Scientist: This site on the BolA-like protein mixes greasy side chains with positively charged arginines, beside a strand whose backbone offers hydrogen bonds. How does a nanobody satisfy all of that?

The target is MSEPNVGRTAPAFAPTAAELEAALRDALAPQSLHVSDDSHQHAGHAGAREGGHYSVHLVSERFDGLSRLARHRLVYDAVASWMPRGIHALALTTLTPTEAARSTP

The starting binder is QVQLQESGGGLVQAGGSLRLSCAASGNIDSLNIMGWYRQAPGKEREFVAAIFGHFIIEYADSVKGRFTISRDNAKNTVYLQMNSLKPEDTAVYYCASDEDKYWGQGTQVTVSS

The predicted pose of the binder on its target:
Amino acid sequence: MSEPNVGRTAPAFAPTAAELEAALRDALAPQSLHVSDDSHQHAGHAGAREGGHYSVHLVSERFDGLSRLARHRLVYDAVASWMPRGIHALALTTLTPTEAARSTP
Amino acid sequence: QVQLQESGGGLVQAGGSLRLSCAASGNIDSLNIMGWYRQAPGKEREFVAAIFGHFIIEYADSVKGRFTISRDNAKNTVYLQMNSLKPEDTAVYYCASDEDKYWGQGTQVTVSS
């Protein structure tokens, strides 16, 4: 019987991609949300101690009228309970629906 | 109450590299998020990159893979490493912080073909 360990090297206090997705949906009510747990791409001797690594593509009307820096505040507030230990790195794309329509061919 | 000072701009050949710095001073205890915007002549200011703490990073699609944002908390400085520069990167680059509350005066980057 093989151990179920593929696809995730983040420590147990880090959110799963599903937990992170749920928190972002609850806080930001996005029109589009994609979350990837990238932790195994950054695994190493310290990977279990570094927390999780994620990529998030987020489209939300809640970003209307906000600068990119202000949008990051909203995202941080939504995931703050995991910071800084649970989430080590978070690569974001934060767009309004109008911006996403212009950038999506 | 917070001052941001950009440096590192200049003239560079296409394909070259520059490193911009944004040093923060003043009452900086609450600074968590810093970023870079740019404005070319006749264009609207556009987002380039942002960093919150050491944890949250975003890049504009036009610079992904070429530009890297980083920060040195000991120096209260944020960096933008710009590689594989193109003439289209020519602009005044501005540092901003605290949800755009504070802005630097800008540094000119000119990429010659």

Colleague: Every structure and binding effect we discuss is computed, not measured. Numbering runs sequentially along each chain, without an antibody scheme. Initially, the binder's CDR2 loop pairs its backbone with target L90 and L92, while binder E58 and E99 form salt bridges with target R68 and R73, respectively.

Scientist: Would G to S at position 35, with S to V at position 97, be a gain or a loss for binding?

Colleague: A predicted loss. Both original residues graze target L69, and neither replacement keeps a steady contact. Binder Y37 also loses L69, though F52 gains it, so the added bulk may disturb nearby packing.

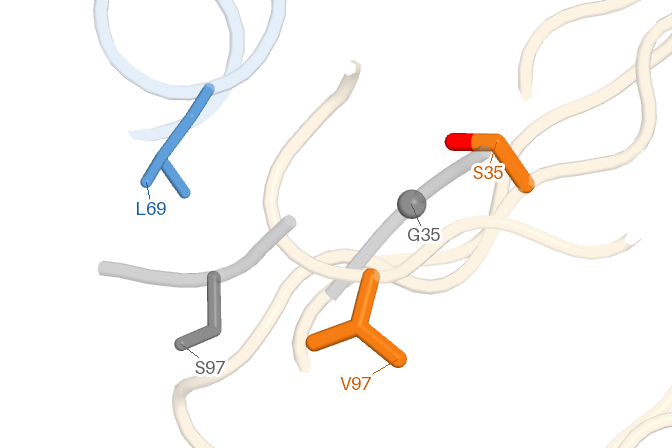
G to S at 35 and S to V at 97 near target L69, with old side chains gray, new ones orange and target residues blue. In every panel, a dashed line is a polar contact in that particular model; the discussion ignores those that don't recur across predictions.

Scientist: Does I to V at position 56, with E to F at position 58, strengthen the binder's hold?

Colleague: No, predicted binding gets far weaker, and no reliable pose emerges. Binder I56 sits against target Y76, M83, L90 and L92, while E58 bonds to target R68, H72 and T94. Valine offers less surface and phenylalanine cannot make those bonds, so either could matter.

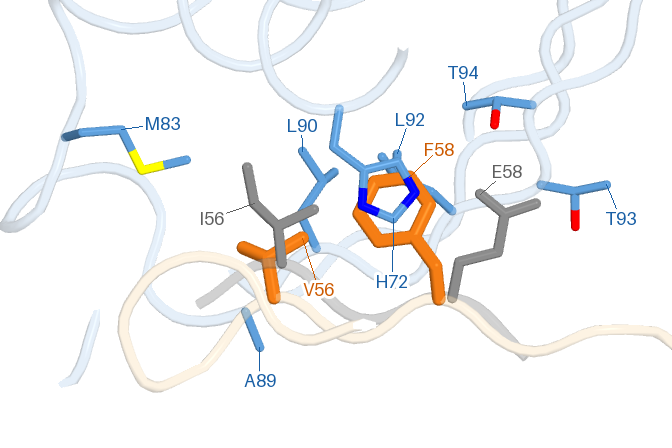
I to V at 56 and E to F at 58, overlaid on the earlier pose near target H72, L90 and T94.

Scientist: Is complex formation favoured or disfavoured by F to V at position 55, with E to R at position 99?

Colleague: Favoured, in the prediction, and this candidate becomes the current lead. Binder V55 keeps target M83 and the backbone bond to L90, trading P84 for I87 and H88. Binder R99 puts a like charge beside target R73, but binder D98 takes over the salt bridge, which may compensate. Neither mutation can be credited alone.

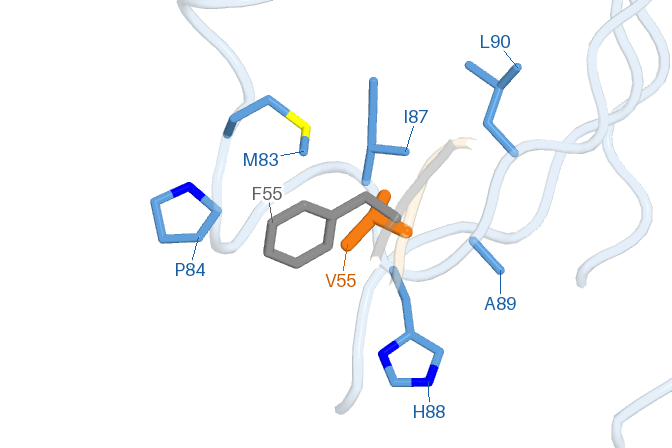
F to V at 55 near target M83, I87, H88 and L90.

Scientist: Does G to K at position 35, with D to M at position 98, reduce affinity?

Colleague: Yes, predicted affinity falls sharply, with no dependable pose. Methionine cannot keep binder D98's salt bridge to target R73, and lysine may crowd the space beside target L69.

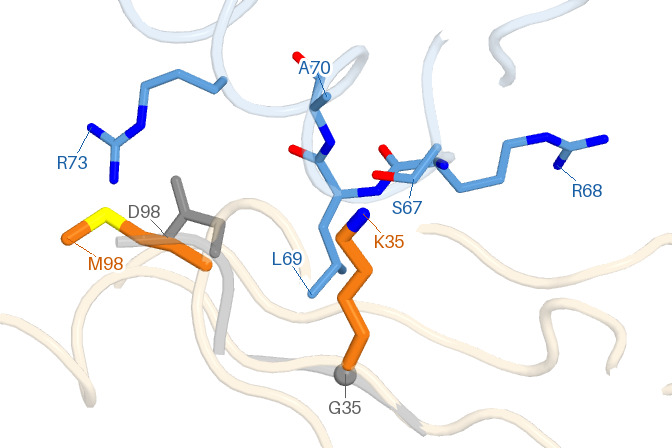
G to K at 35 and D to M at 98, overlaid on the earlier pose near target L69 and R73.

Scientist: Which way does A to N at position 50, with E to L at position 58, shift affinity?

Colleague: Steeply downward, as modelled, and the binder's placement becomes uncertain. Binder A50 rests against target H72, where asparagine may fit poorly, and leucine cannot reproduce the glutamate's bonds to target R68 and T94.

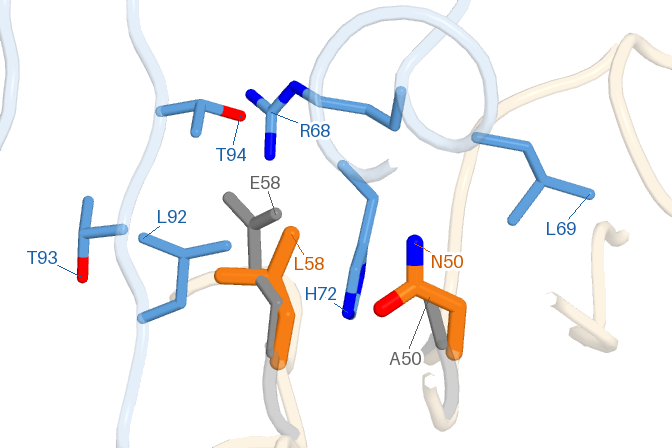
A to N at 50 and E to L at 58, overlaid on the earlier pose near target R68, H72 and T94.

Scientist: Would I to D at position 33, with M to V at position 34, be a gain or a loss?

Colleague: Neither, by prediction, so the current lead stays. Binder D33 keeps target L69 but gives up H72 and R73, which binder F52 picks up, perhaps evening the balance. Binder position 34 only brushes the target either way.

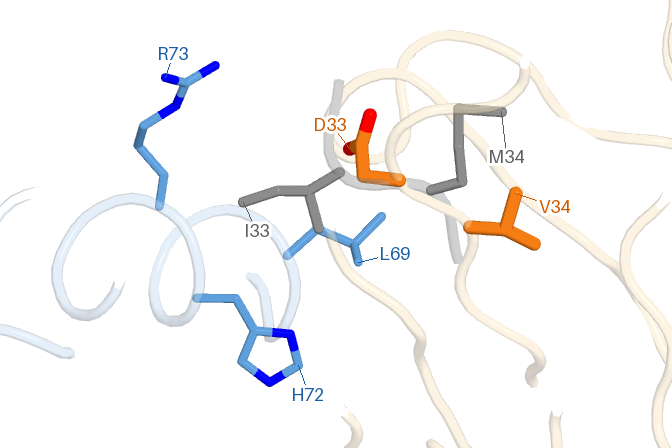
I to D at 33 and M to V at 34 near target L69, H72 and R73.

Scientist: Does M to W at position 34, with A to L at position 96, strengthen the hold?

Colleague: No, modelled binding weakens. Both positions still scarcely reach target L69, and binder Y37 even gains a hydrogen bond to target R68's backbone. The contacts don't explain the loss; the larger residues might strain the nanobody's fold.

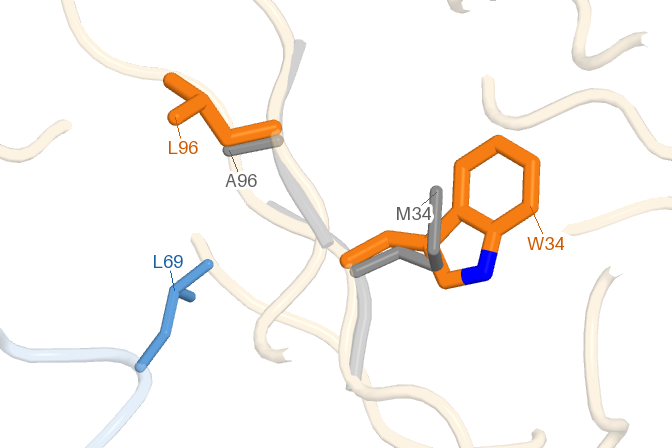
M to W at 34 and A to L at 96 near target L69.

Scientist: Is the complex favoured or disfavoured by I to H at position 57, with D to I at position 98?

Colleague: Strongly disfavoured in the prediction, which settles on no trustworthy pose. Histidine might disturb backbone pairing with target L90 and L92, while isoleucine removes the charge facing target R73. Both candidates replacing binder D98 fare badly, though neither isolates it.

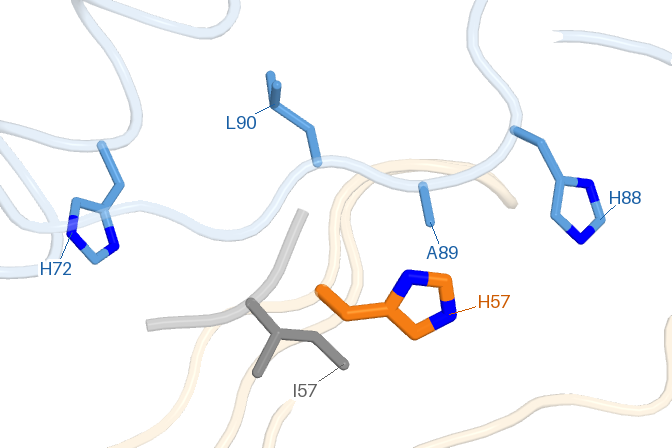
I to H at 57 near target H72, H88, A89 and L90.

Scientist: Which way does G to L at position 35, with A to Y at position 50, move affinity?

Colleague: Downward, as computed. Binder Y50 adds contact with target L69 and a hydrogen bond to target H72, but the pose shifts, and binder I33 loses target H72 and R73. Accommodating the bulk may cost more than the new bond returns.

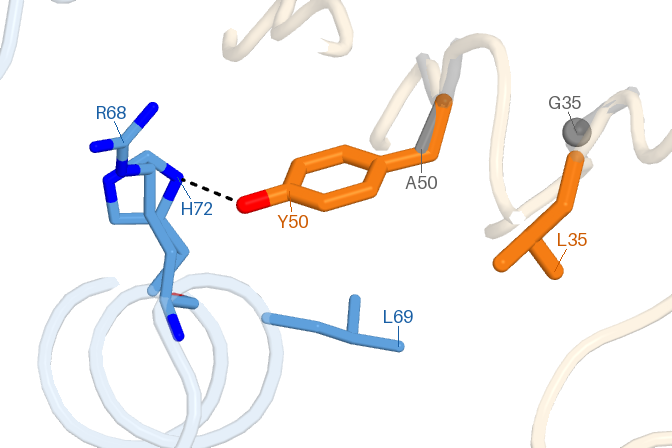
G to L at 35 and A to Y at 50 near target R68, L69 and H72, with the old binder overlaid on the new pose.

Scientist: Does I to D at position 33, with I to T at position 57, reduce affinity?

Colleague: No, predicted affinity rises, and both mutations join the current lead. Binder D33 again cedes target H72 and R73 to binder F52, while T57 preserves the backbone bonds to target L90 and L92. Since the earlier candidate carrying D33 is neutral, threonine may be helping as a polar residue comfortable in strands, but it is never tested alone.

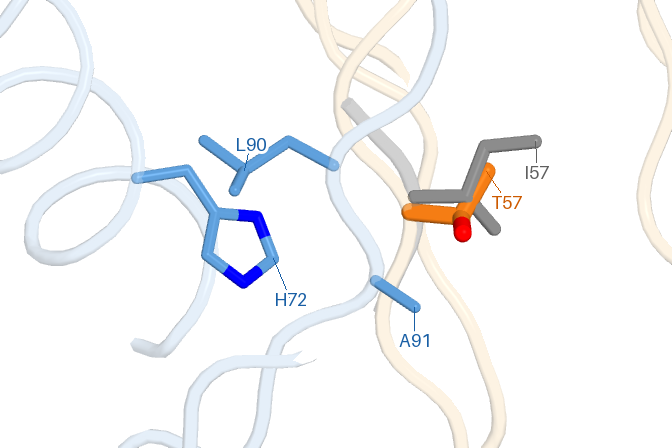
I to T at 57 near target H72, L90 and A91.

Scientist: Would T to L at position 57, with A to S at position 96, be a gain or a loss?

Colleague: A computed loss, which the contacts leave unexplained. Binder L57 makes the same backbone bonds as threonine, and S96, like alanine, hardly meets target L69.

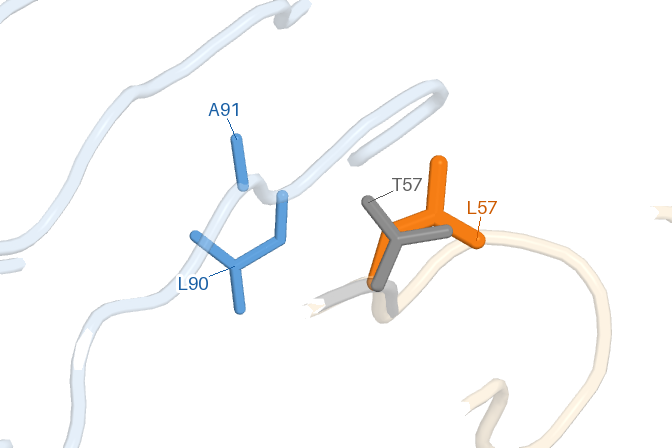
T to L at 57 near target L90 and A91.

Scientist: Does D to L at position 33, with E to Y at position 58, tighten the hold?

Colleague: No, predicted binding is much weaker, without a credible pose. Binder position 33 has already accommodated greasy isoleucine beside target L69, so suspicion falls on tyrosine, which lacks the glutamate's charge for target R68.

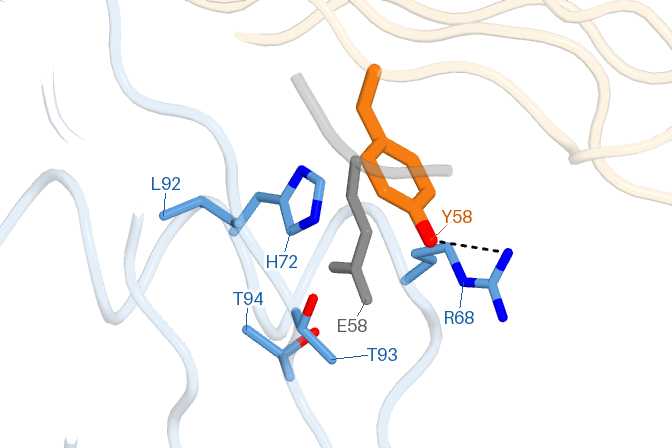
E to Y at 58 near target R68, H72 and T94.

Scientist: Is complex formation favoured by N to D at position 32, with D to E at position 100?

Colleague: It is predicted to be about unaffected, so neither is kept. Binder D32 turns a glancing contact with target R73 into a salt bridge, and E100 retains target S67 while reaching L69. The cost of stripping water from these charges may cancel the benefit.

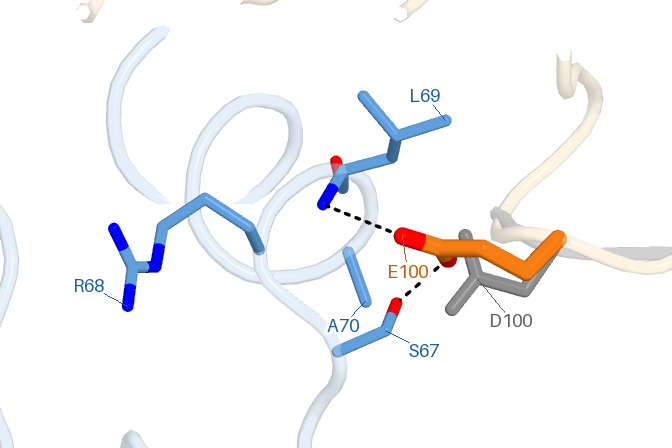
D to E at 100 near target S67 and L69.

Scientist: Does T to W at position 57, with Y to L at position 59, reduce affinity?

Colleague: No, expected affinity stays about level, and the current lead stands. Binder W57 keeps the backbone bonds and adds packing against target A89, L90 and A91, without evident net benefit. Binder position 59 remains at the fringe of target L92.

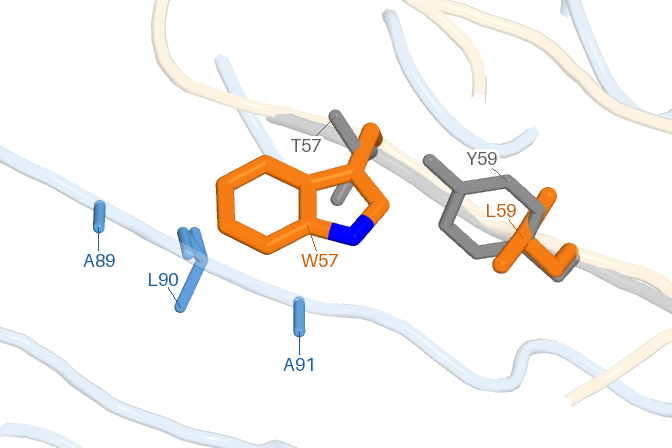
T to W at 57 and Y to L at 59 near target A89, L90 and A91.

Scientist: Which way does V to D at position 55, with A to P at position 96, shift affinity?

Colleague: Far downward, by prediction, with the pose unresolved. Aspartate puts a charge where valine lies against target M83, H88 and A89. Proline could separately distort the binder's backbone, although the alanine it replaces has little target contact.

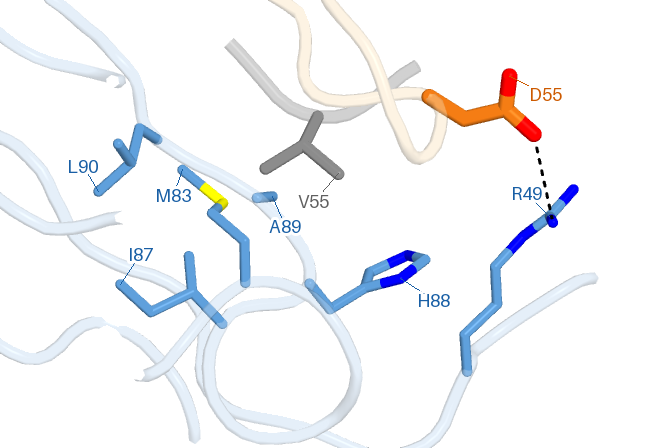
V to D at 55 near target M83, H88 and A89.

Scientist: Would E to D at position 58, with R to N at position 99, be a gain or a loss?

Colleague: A large predicted loss, with no convincing pose. Aspartate keeps the charge but is a carbon shorter, so it may fail to span target R68, H72 and T94. Replacing binder R99, which touches target A70, could also contribute.

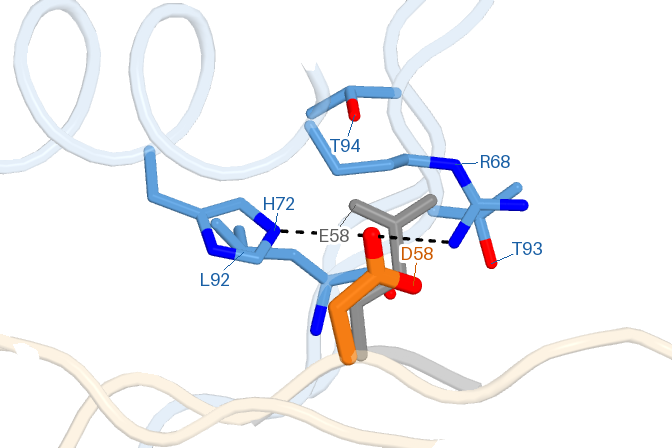
E to D at 58 near target R68, H72 and T94.

Scientist: Does F to Y at position 52, with R to L at position 99, strengthen binding?

Colleague: No, computed binding weakens. Binder Y52 retains target H72, R73 and Y76, while L99 exchanges target A70 for L69 and R73. Binder E58 and D100 lose packing against target H72 and S67, respectively, suggesting a looser fit elsewhere.

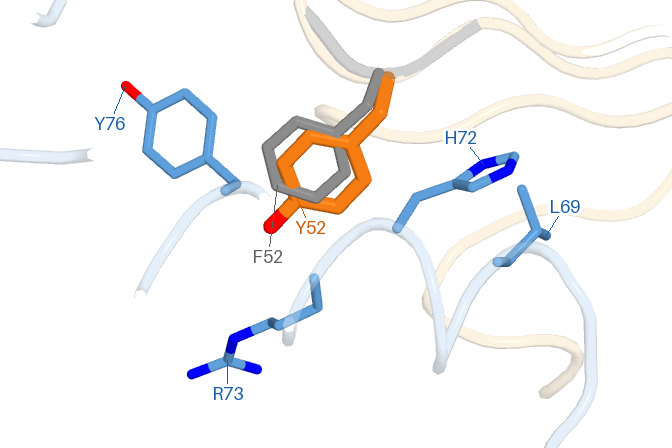
F to Y at 52 near target H72, R73 and Y76.

Scientist: Is the complex favoured or disfavoured by Y to L at position 59, with S to A at position 97?

Colleague: Neither, as modelled, so the current lead remains. Before and after, these positions only skim target L92 and L69, respectively, which may be why little changes.

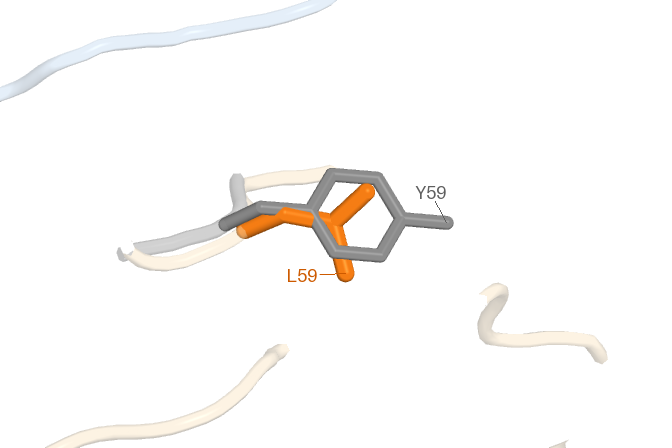
Y to L at 59, with no target residue close enough to draw.

Scientist: Which design comes out best, and what does this target want?

Colleague: The best carries I to D at position 33, F to V at position 55, I to T at position 57 and E to R at position 99. It is predicted to bind far better than the start, with a confidently modelled interface.

Its sequence is QVQLQESGGGLVQAGGSLRLSCAASGNIDSLNDMGWYRQAPGKEREFVAAIFGHVITEYADSVKGRFTISRDNAKNTVYLQMNSLKPEDTAVYYCASDRDKYWGQGTQVTVSS

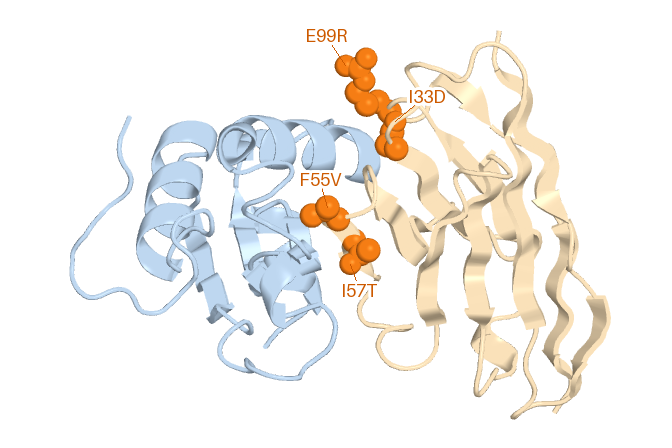
The whole final complex, with the target pale blue, the binder pale orange and side chains differing from the start as orange spheres.

Colleague: The predictions favour an interface built on CDR2, with binder positions 55 and 57 pairing their backbones with the target strand at L90 and L92. Threonine suits 57, and tryptophan appears tolerated. Nonpolar V55 and I56 on the binder cover the patch around target M83, while aromatic F52 lies against target H72, R73 and Y76.

They also favour glutamate at binder position 58, apparently for both charge and reach: every candidate replacing it fares far worse, though always alongside another mutation. Binder D98 looks worth keeping too, and D33, R99 and D100 meet target L69, A70 and S67, respectively.

With the same caution about paired mutations, the predictions argue against a charge at binder position 55 and against enlarging binder G35, A50 or A96. Extra contacts alone do not ensure better predicted binding, so preserve the strand pairing and the glutamate's bonds first.